Our target is a bacterial protein of the CNP1-like family, possibly a single domain of it. The site combines a surface of strands with a short helical stretch and loops rich in arginine.

The target sequence: MLSERMGFRLGNTGSEGLKSGSWLLASMLALLSCSANALVENDFEPPPPWVEGTYVFPPPPESEAFEPFYVSAVTNNDFFLDRRSISIGEDGITRYTLVVRSSRGAQTASFEGIRCETAEWRMYATAARNGTWVPVRSSKWRRIEESGLNRSRAALAKEYLCDTGVQLQSVSEILDKLRSSMSGY

The binder is a nanobody, numbered sequentially along its chain, and we start from: QVQLQESGGGLVQAGGSLRVSCAASGRTSDIDAMAWFRQAPGKEREFLAAMGWRGDTNYGDSVRGRFTISRDYAKNSVDLQLDGLRPEDTAVYYCAASLVDIVLPNELYYFYWGQGTQVTVSS

Folding the sequences together gives this model.
């Protein structure tokens, strides 16, 4: 059985990355004898660009799990995170289901992410009436803006999910902040 | 930011036709679906029609068969052809745009809104 996952850049060498076993055995012996020499070229490589990690769709939104939070005095909408949906990614992205309810009872749910470091957000999917997730066709990272319907994402980044551009690392801390926002209202 | 500008409203006789248009400007690459709503004085905002990026459509029950939505994706514009107009079609007609490719009637999916254009149908 080939153990090709030795921490080298697999698949870097071309489209047909078939690493036959005979080639790998010779490469292993060469790597052991040249380990000091291989370090010479690492100093010239820039760090790789940031790449978004993988994610799993949360459970369907469920009203029993909705945690209300304050957004703004100028809106009549109610805002919730589904507490079962909150994840703190090692890629620097906190993901969550945002639920918005109008004063007339209309409701939407969207699975989103916020990147605290860049102050950006992305919508991954919306919930259909039956609770299934419908992926967004042209999902993009967008700058968080404090106007219009984006006030909720601005509030999430500013007050609940980030601390001065740094991702909060505890779901329980996030929940405490959400609940505290409603205690004086 | 995306800005929406409606045009083409006006006064028309019952049974007549009118075409309302909406042009999007700004970061229009953020727009996937476009829609039309209307609001008469003292009434709730009503969904009329939407068209997604792939051309799928949805129409409100009160206008199905009379109104026709179309898009020009290169110009980032959406039109609504209003045929068989009745006095109860008198309203302010609003253009709206969504960040998702969804043609649903729920107004909370539409992130950007124009200021509206008046359509008045005389009997």
């Amino acid at each position: 059985m080939l153990s090709e996952r030795m921490g080298f850049r697999l698949g870097n060498t071309g489209s047909e990355g078939l690493k036959s076993g005979s080639w790998l055995l010779a490469s292993m012996l060469a790597l052991l004898s040249c380990s000091a020499n291989a370090l010479v070229e690492n100093d010239f490589e820039p760090p790789p660009p940031w790449v978004e990690g993988t994610y799993v769709f949360p459970p369907p939104p469920e009203s029993e799990a909705f945690e209300p939070f304050y957004v703004s005095a100028v809106t009549n909408n109610d805002f919730f995170l589904d507490r079962r949906s909150i994840s703190i990614g090692e890629d620097g992205i906190t993901r969550y289901t945002l639920v918005v309810r109008s004063s007339r009872g209309a409701q939407t749910a969207s699975f989103e992410g916020i990147r605290c470091e860049t102050a950006e957000w992305r919508m991954y999917a919306t919930a259909a009436r039956n609770g299934t997730w419908v992926p967004v066709r042209s999902s993009k990272w967008r700058r968080i803006e404090e106007s219009g319907l984006n006030r909720s994402r601005a509030a999430l980044a500013k007050e609940y999910l980030c601390d001065t551009g740094v991702q909060l690392q505890s779901v329980s801390e996030i929940l405490d902040k959400l609940r505290s926002s409603m205690s004086g209202y | 930011q995306v800005q929406l500008q409606e045009s083409g409203g006006g006064l028309v006789q019952a049974g007549g036709s009118l075409r309302v248009s909406c042009a999007a400007s700004g970061r229009t690459s953020d727009i996937d679906a476009m829609a039309w709503f209307r609001q008469a004085p003292g009434k709730e905002r009503e969904f009329l029609a939407a068209m997604g990026w792939r051309g799928d459509t949805n129409y409100g029950d009160s206008v199905r068969g009379r109104f026709t939505i179309s898009r020009d994706y290169a110009k980032n514009s959406v039109d609504l052809q209003l045929d068989g107009l009745r006095p109860e079609d008198t309203a302010v007609y609003y253009c709206a745009a969504s960040l998702v490719d969804i043609v649903l009637p729920n107004e909370l999916y539409y992130f950007y809104w124009g200021q509206g254009t008046q359509v008045t149908v005389s009997s």

Every structure and binding effect we discuss comes from prediction, with none measured at the bench.

## Step 1: positions 32 and 107

If p.Asp32Leu + p.Glu107Leu goes ahead, the running best is predicted to remain the better binder. The binder's Asp32 in CDR1 and Glu107 in CDR3 form salt bridges with target Arg137 and Arg104. Leucine can make neither, and the variant has no reliable pose. We cannot separate the two losses.

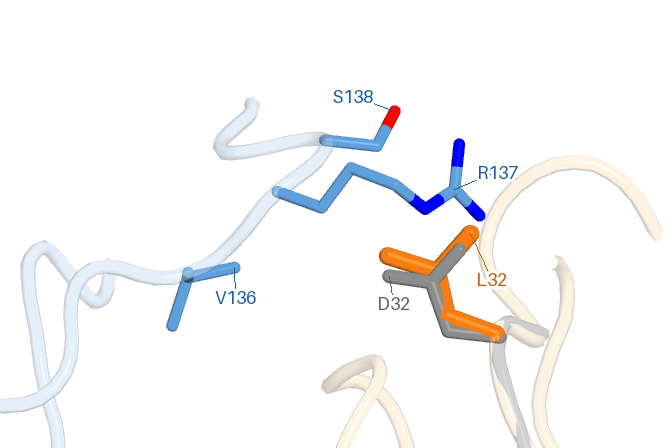
Here p.Asp32Leu is overlaid on the earlier pose near target Val136, Arg137 and Ser138, with the old side chain gray, the new orange and the target blue. Each close-up shows one of several predicted models, with close polar atoms joined by dashes; the text goes by what most predictions agree on, which may be fewer bonds.

## Step 2: position 54

Bottom line on p.Arg54Asp: improved predicted binding, so we keep it. This CDR2 arginine has no stable contact, while aspartate grazes target Arg137. An acid probably suits these positive surroundings better. Binder Asp30 also gains a backbone hydrogen bond to target Arg142.

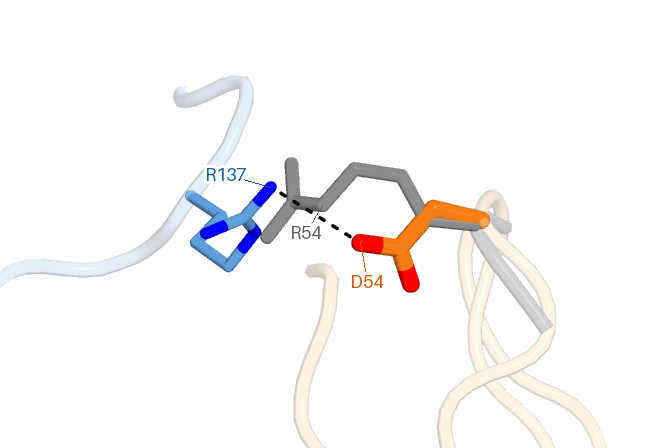
We see p.Arg54Asp beside target Arg137, with the old binder overlaid on the new pose.

## Step 3: position 109

The p.Tyr109Phe variant's modelled grip is looser than before. In CDR3, tyrosine rests against target Thr108 and Thr126. Phenylalanine lacks only the hydroxyl, yet no dependable pose emerges, suggesting that the extra reach or polarity helps.

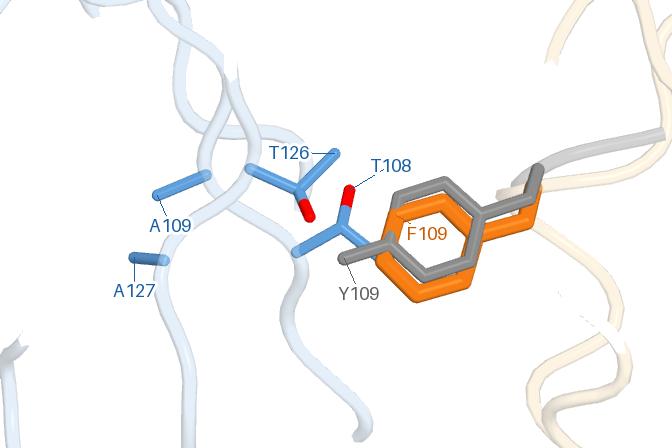
This is p.Tyr109Phe with target Thr108, Ala109, Thr126 and Ala127.

## Step 4: position 109

If p.Tyr109Trp goes ahead, the running best is expected to be far outperformed, and we carry the change forward. Tryptophan keeps both threonine contacts and adds target Ser110 and Met123. Its broader ring system seems to cover these strands more fully.

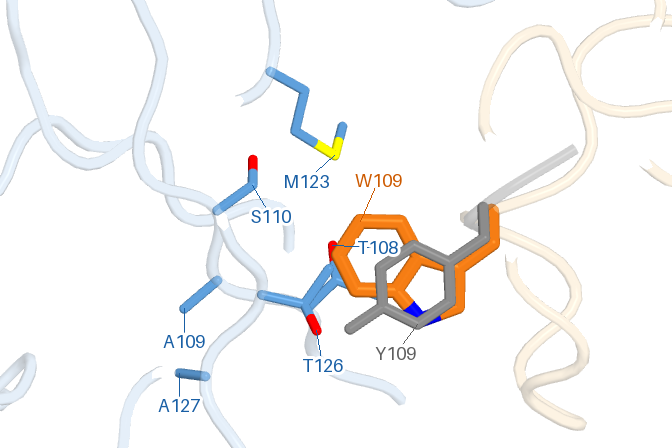
Target Thr108, Ser110, Met123 and Thr126 surround p.Tyr109Trp.

## Step 5: positions 56 and 99

Bottom line on p.Asp56Glu + p.Leu99Met: improved computed binding, and both stay. In CDR2, glutamate preserves the salt bridge to target Arg137. In CDR3, methionine preserves the packing and backbone hydrogen bond with target Arg142. Elsewhere, binder Arg27 loses its bridge to target Glu145, and binder Asp30 its backbone bond. These contacts don't explain the gain.

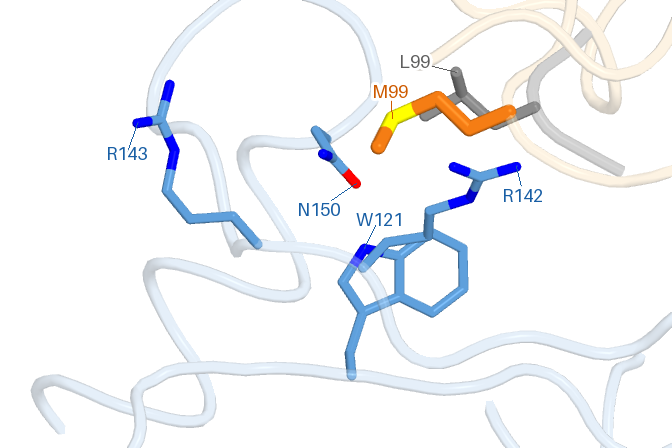
We see p.Leu99Met among target Trp121, Arg142, Arg143 and Asn150.

## Step 6: position 101

The p.Asp101Lys variant's predicted grip is far looser than before. This CDR3 aspartate lies against target Arg137 and forms a salt bridge with it. Lysine finds no lasting contact and the pose shifts, plausibly because two positive charges repel.

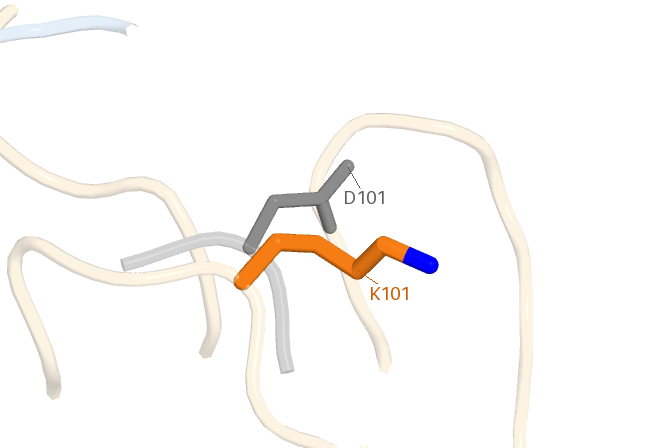
Here is p.Asp101Lys, with the old binder overlaid on the new pose and no target residue near enough to draw.

## Step 7: positions 29 and 104

If p.Ser29Gly + p.Leu104Ile goes ahead, the running best should remain the better binder, by prediction. In CDR1, serine's backbone bonds to target Arg142, whereas glycine only brushes target Lys140. In CDR3, isoleucine loses leucine's contact with target Thr126. Binder Asp32 also trades its bridges to target Lys140 and Arg142 for one to Arg137. Either change could be responsible.

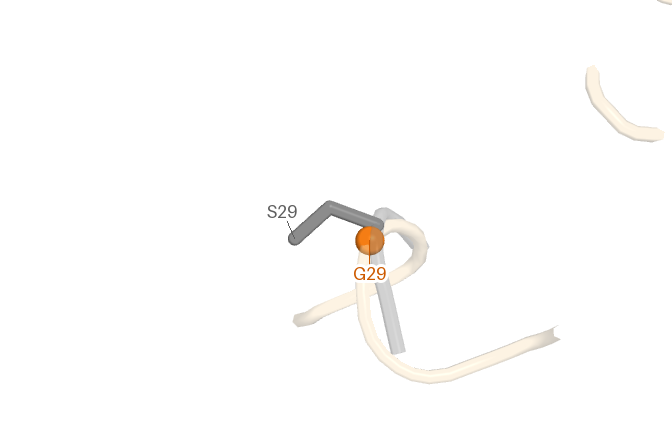
This overlay of the old binder on the new pose shows p.Ser29Gly, with no target residue in drawing range.

## Step 8: position 53

Bottom line on p.Trp53Leu: improved predicted binding, so it joins the running best. This CDR2 tryptophan only skims target Arg137, and leucine only skims target Ser138 and Lys140. Such light contacts leave the gain unexplained.

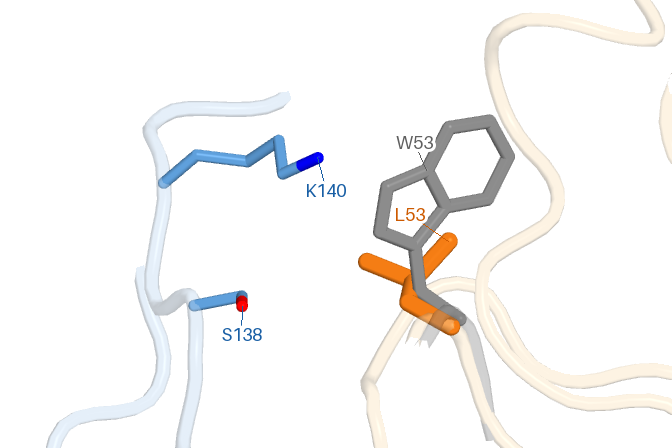
Here p.Trp53Leu sits beside target Ser138 and Lys140.

## Step 9: position 110

The p.Tyr110Leu variant's computed grip is much looser than before. Both side chains make only marginal contact with target Leu149, although binder Asn106 stops packing against target Thr108. Perhaps tyrosine supports the shape of CDR3, but the contacts don't settle it.

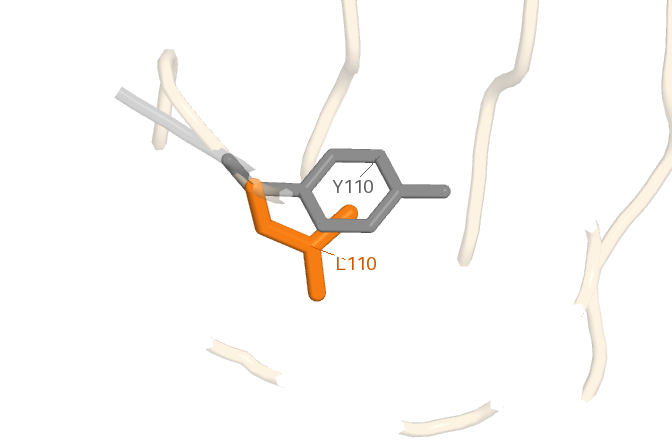
We see p.Tyr110Leu, with no target residue close enough to include.

## Step 10: position 109

If p.Trp109Gln goes ahead, the running best is predicted to be by far the better binder. Glutamine hydrogen-bonds to target Thr126 but gives up tryptophan's packing across the strands. A polar contact is apparently a poor substitute for that broad surface.

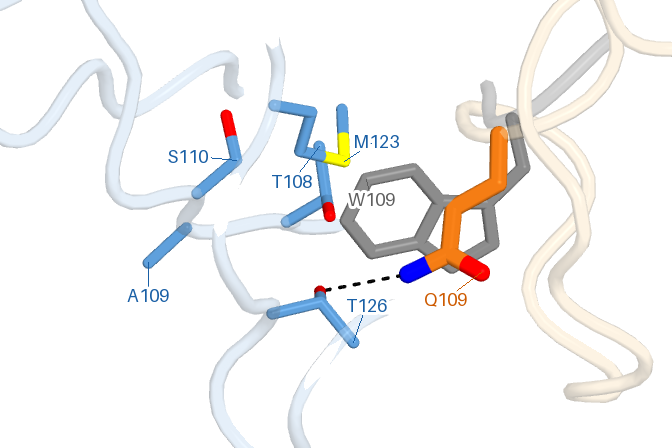
This is p.Trp109Gln against target Thr108, Ser110, Met123 and Thr126.

## Step 11: position 108

Bottom line on p.Leu108Glu: much poorer predicted binding. This CDR3 leucine nestles among target Val100, Ser102, Ala106, Gln107 and Thr108. With glutamate there is no trustworthy pose, probably because burying a charge in this uncharged patch is costly.

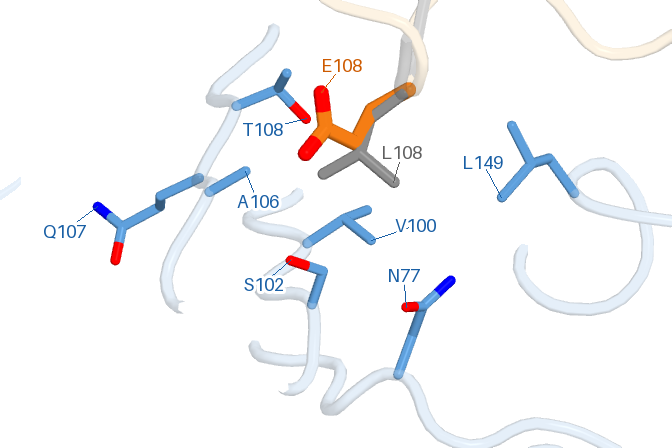
Here p.Leu108Glu is overlaid on the earlier pose near target Val100, Ser102, Ala106, Gln107 and Thr108.

## Step 12: position 101

The p.Asp101Gly variant's expected grip is far looser than before. Aspartate presses against target Arg137, which glycine hardly reaches. Contacts also vanish between the binder's CDR1 and target Lys140 and Arg142, and between binder Phe111 and target Asn150. Removing the side chain may loosen the loop.

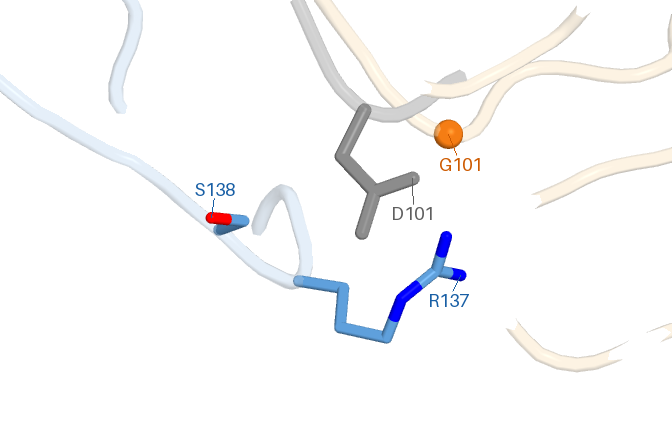
Target Arg137 and Ser138 appear beside p.Asp101Gly.

## Step 13: positions 30 and 108

If p.Asp30Asn + p.Leu108Ser goes ahead, the running best is predicted to stay far ahead. In CDR1, asparagine gives up the bridge to target Arg142 and hydrogen-bonds to target Glu145. Serine replaces leucine's extensive packing with a hydrogen bond to target Thr108, and binder Glu107 loses its bridge to target Arg104. Losing leucine is a plausible cause, though it isn't isolated here.

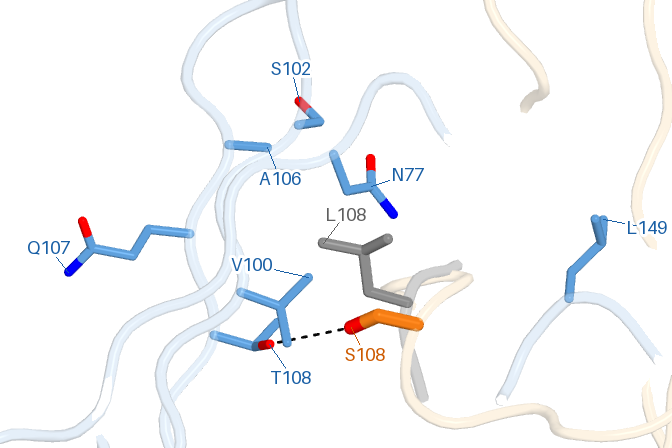
We see p.Leu108Ser among target Val100, Ser102, Ala106, Gln107 and Thr108.

## Step 14: position 101

Bottom line on p.Asp101Asn: predicted binding essentially unaffected, so aspartate stays. Asparagine exchanges packing on target Arg137 for a hydrogen bond to its backbone. Taken with lysine and glycine, this suggests that a compact polar side chain matters more than negative charge.

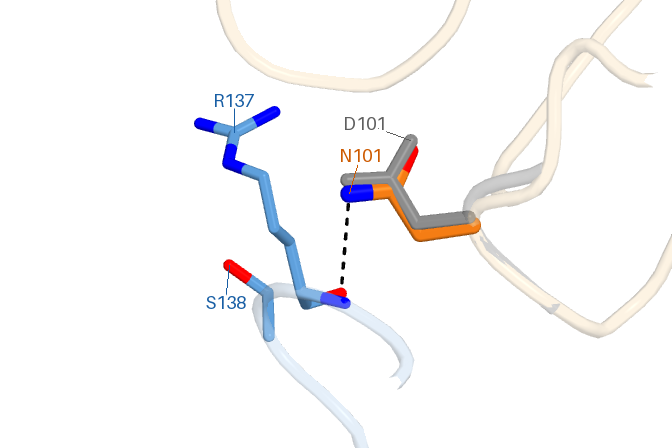
This is p.Asp101Asn next to target Arg137 and Ser138.

## Step 15: positions 56 and 109

The p.Glu56Asp + p.Trp109Phe variant's modelled grip is looser than before. The shorter acid loses its salt bridge and packing with target Arg137. The smaller ring keeps target Thr108 and Thr126 but misses Ser110 and Met123. Both losses may contribute.

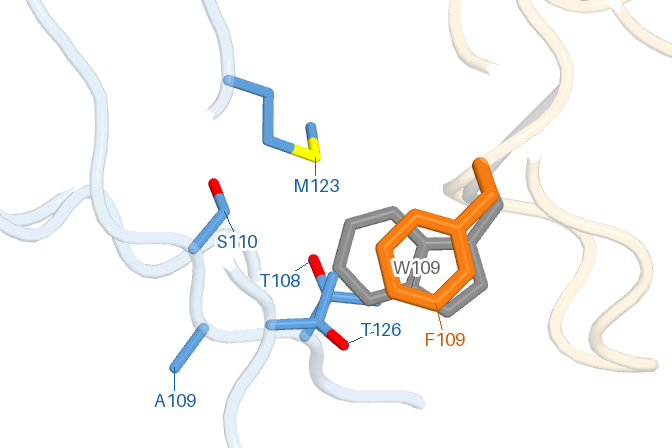
Here p.Trp109Phe faces target Thr108, Ser110, Met123 and Thr126.

## Step 16: position 112

If p.Tyr112Phe goes ahead, the running best is expected to be roughly matched, and we leave it unchanged. This CDR3 tyrosine just grazes target Asn150, and phenylalanine has no consistent contact. The hydroxyl appears to add little.

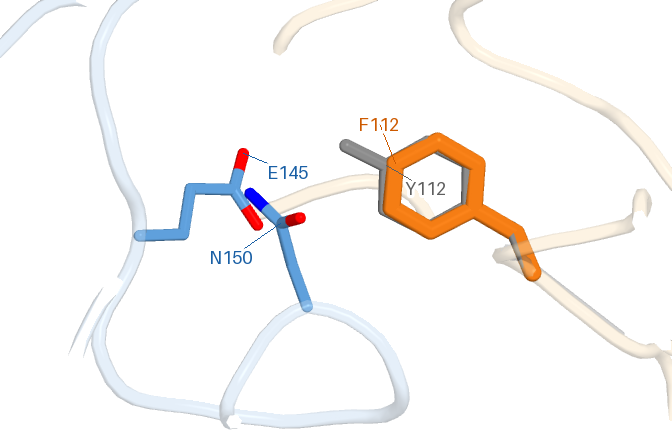
We see p.Tyr112Phe near target Glu145 and Asn150.

## Step 17: position 111

Bottom line on p.Phe111Ser: computed binding about the same, so phenylalanine stays. Its CDR3 ring lies against target Trp121, Asn150 and Arg153. Serine instead hydrogen-bonds to Asn150, while binder Met99 and Val100 pick up contact with target Trp121, which may compensate.

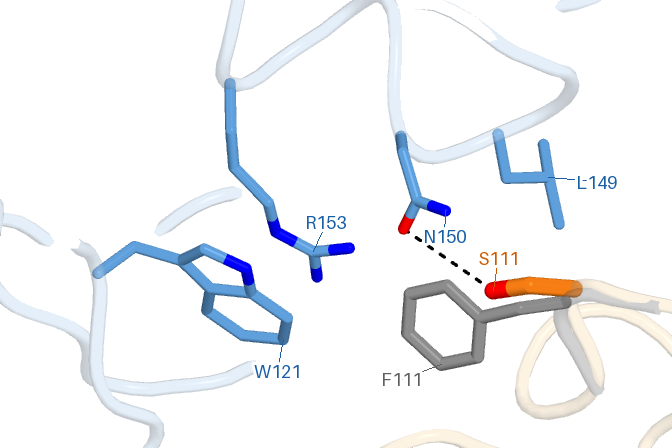
Target Trp121, Leu149, Asn150 and Arg153 surround p.Phe111Ser.

## What this target wants

The best design overall carries p.Trp53Leu + p.Arg54Asp + p.Asp56Glu + p.Leu99Met + p.Tyr109Trp. It is predicted to bind far better than the start, with a confidently modelled interface.

Its sequence: QVQLQESGGGLVQAGGSLRVSCAASGRTSDIDAMAWFRQAPGKEREFLAAMGLDGETNYGDSVRGRFTISRDYAKNSVDLQLDGLRPEDTAVYYCAASMVDIVLPNELWYFYWGQGTQVTVSS

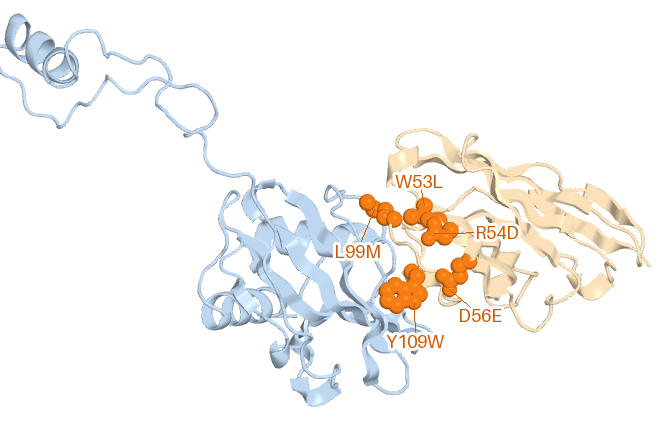
The whole final complex shows the target in pale blue, the binder in pale orange, and side chains that differ from the start as orange spheres.

The predictions favor a CDR3 that packs broadly on the target's strands. Binder position 109 does best with tryptophan, spanning target Thr108, Ser110, Met123 and Thr126. Beside it, binder position 108 favors hydrophobic leucine, and Tyr110 is worth keeping despite its slight contact.

Around that core, the predictions favor acids facing the target's positive residues. Binder Asp54 and Glu56 meet target Arg137, binder Asp30 and Asp32 meet target Arg142 with Asp32 also reaching Lys140, and binder Glu44 and Glu107 meet target Arg104. Most of these bridges are not tested singly. Binder position 101 wants a compact polar residue, aspartate or asparagine, and position 53 prefers leucine to tryptophan. Positions 111 and 112 tolerate the substitutions tried.

For the best predicted binding, avoid positive side chains near target Arg137, and in the binder avoid glycine at 101, an acid at 108, leucine at 110 and smaller replacements for tryptophan at 109.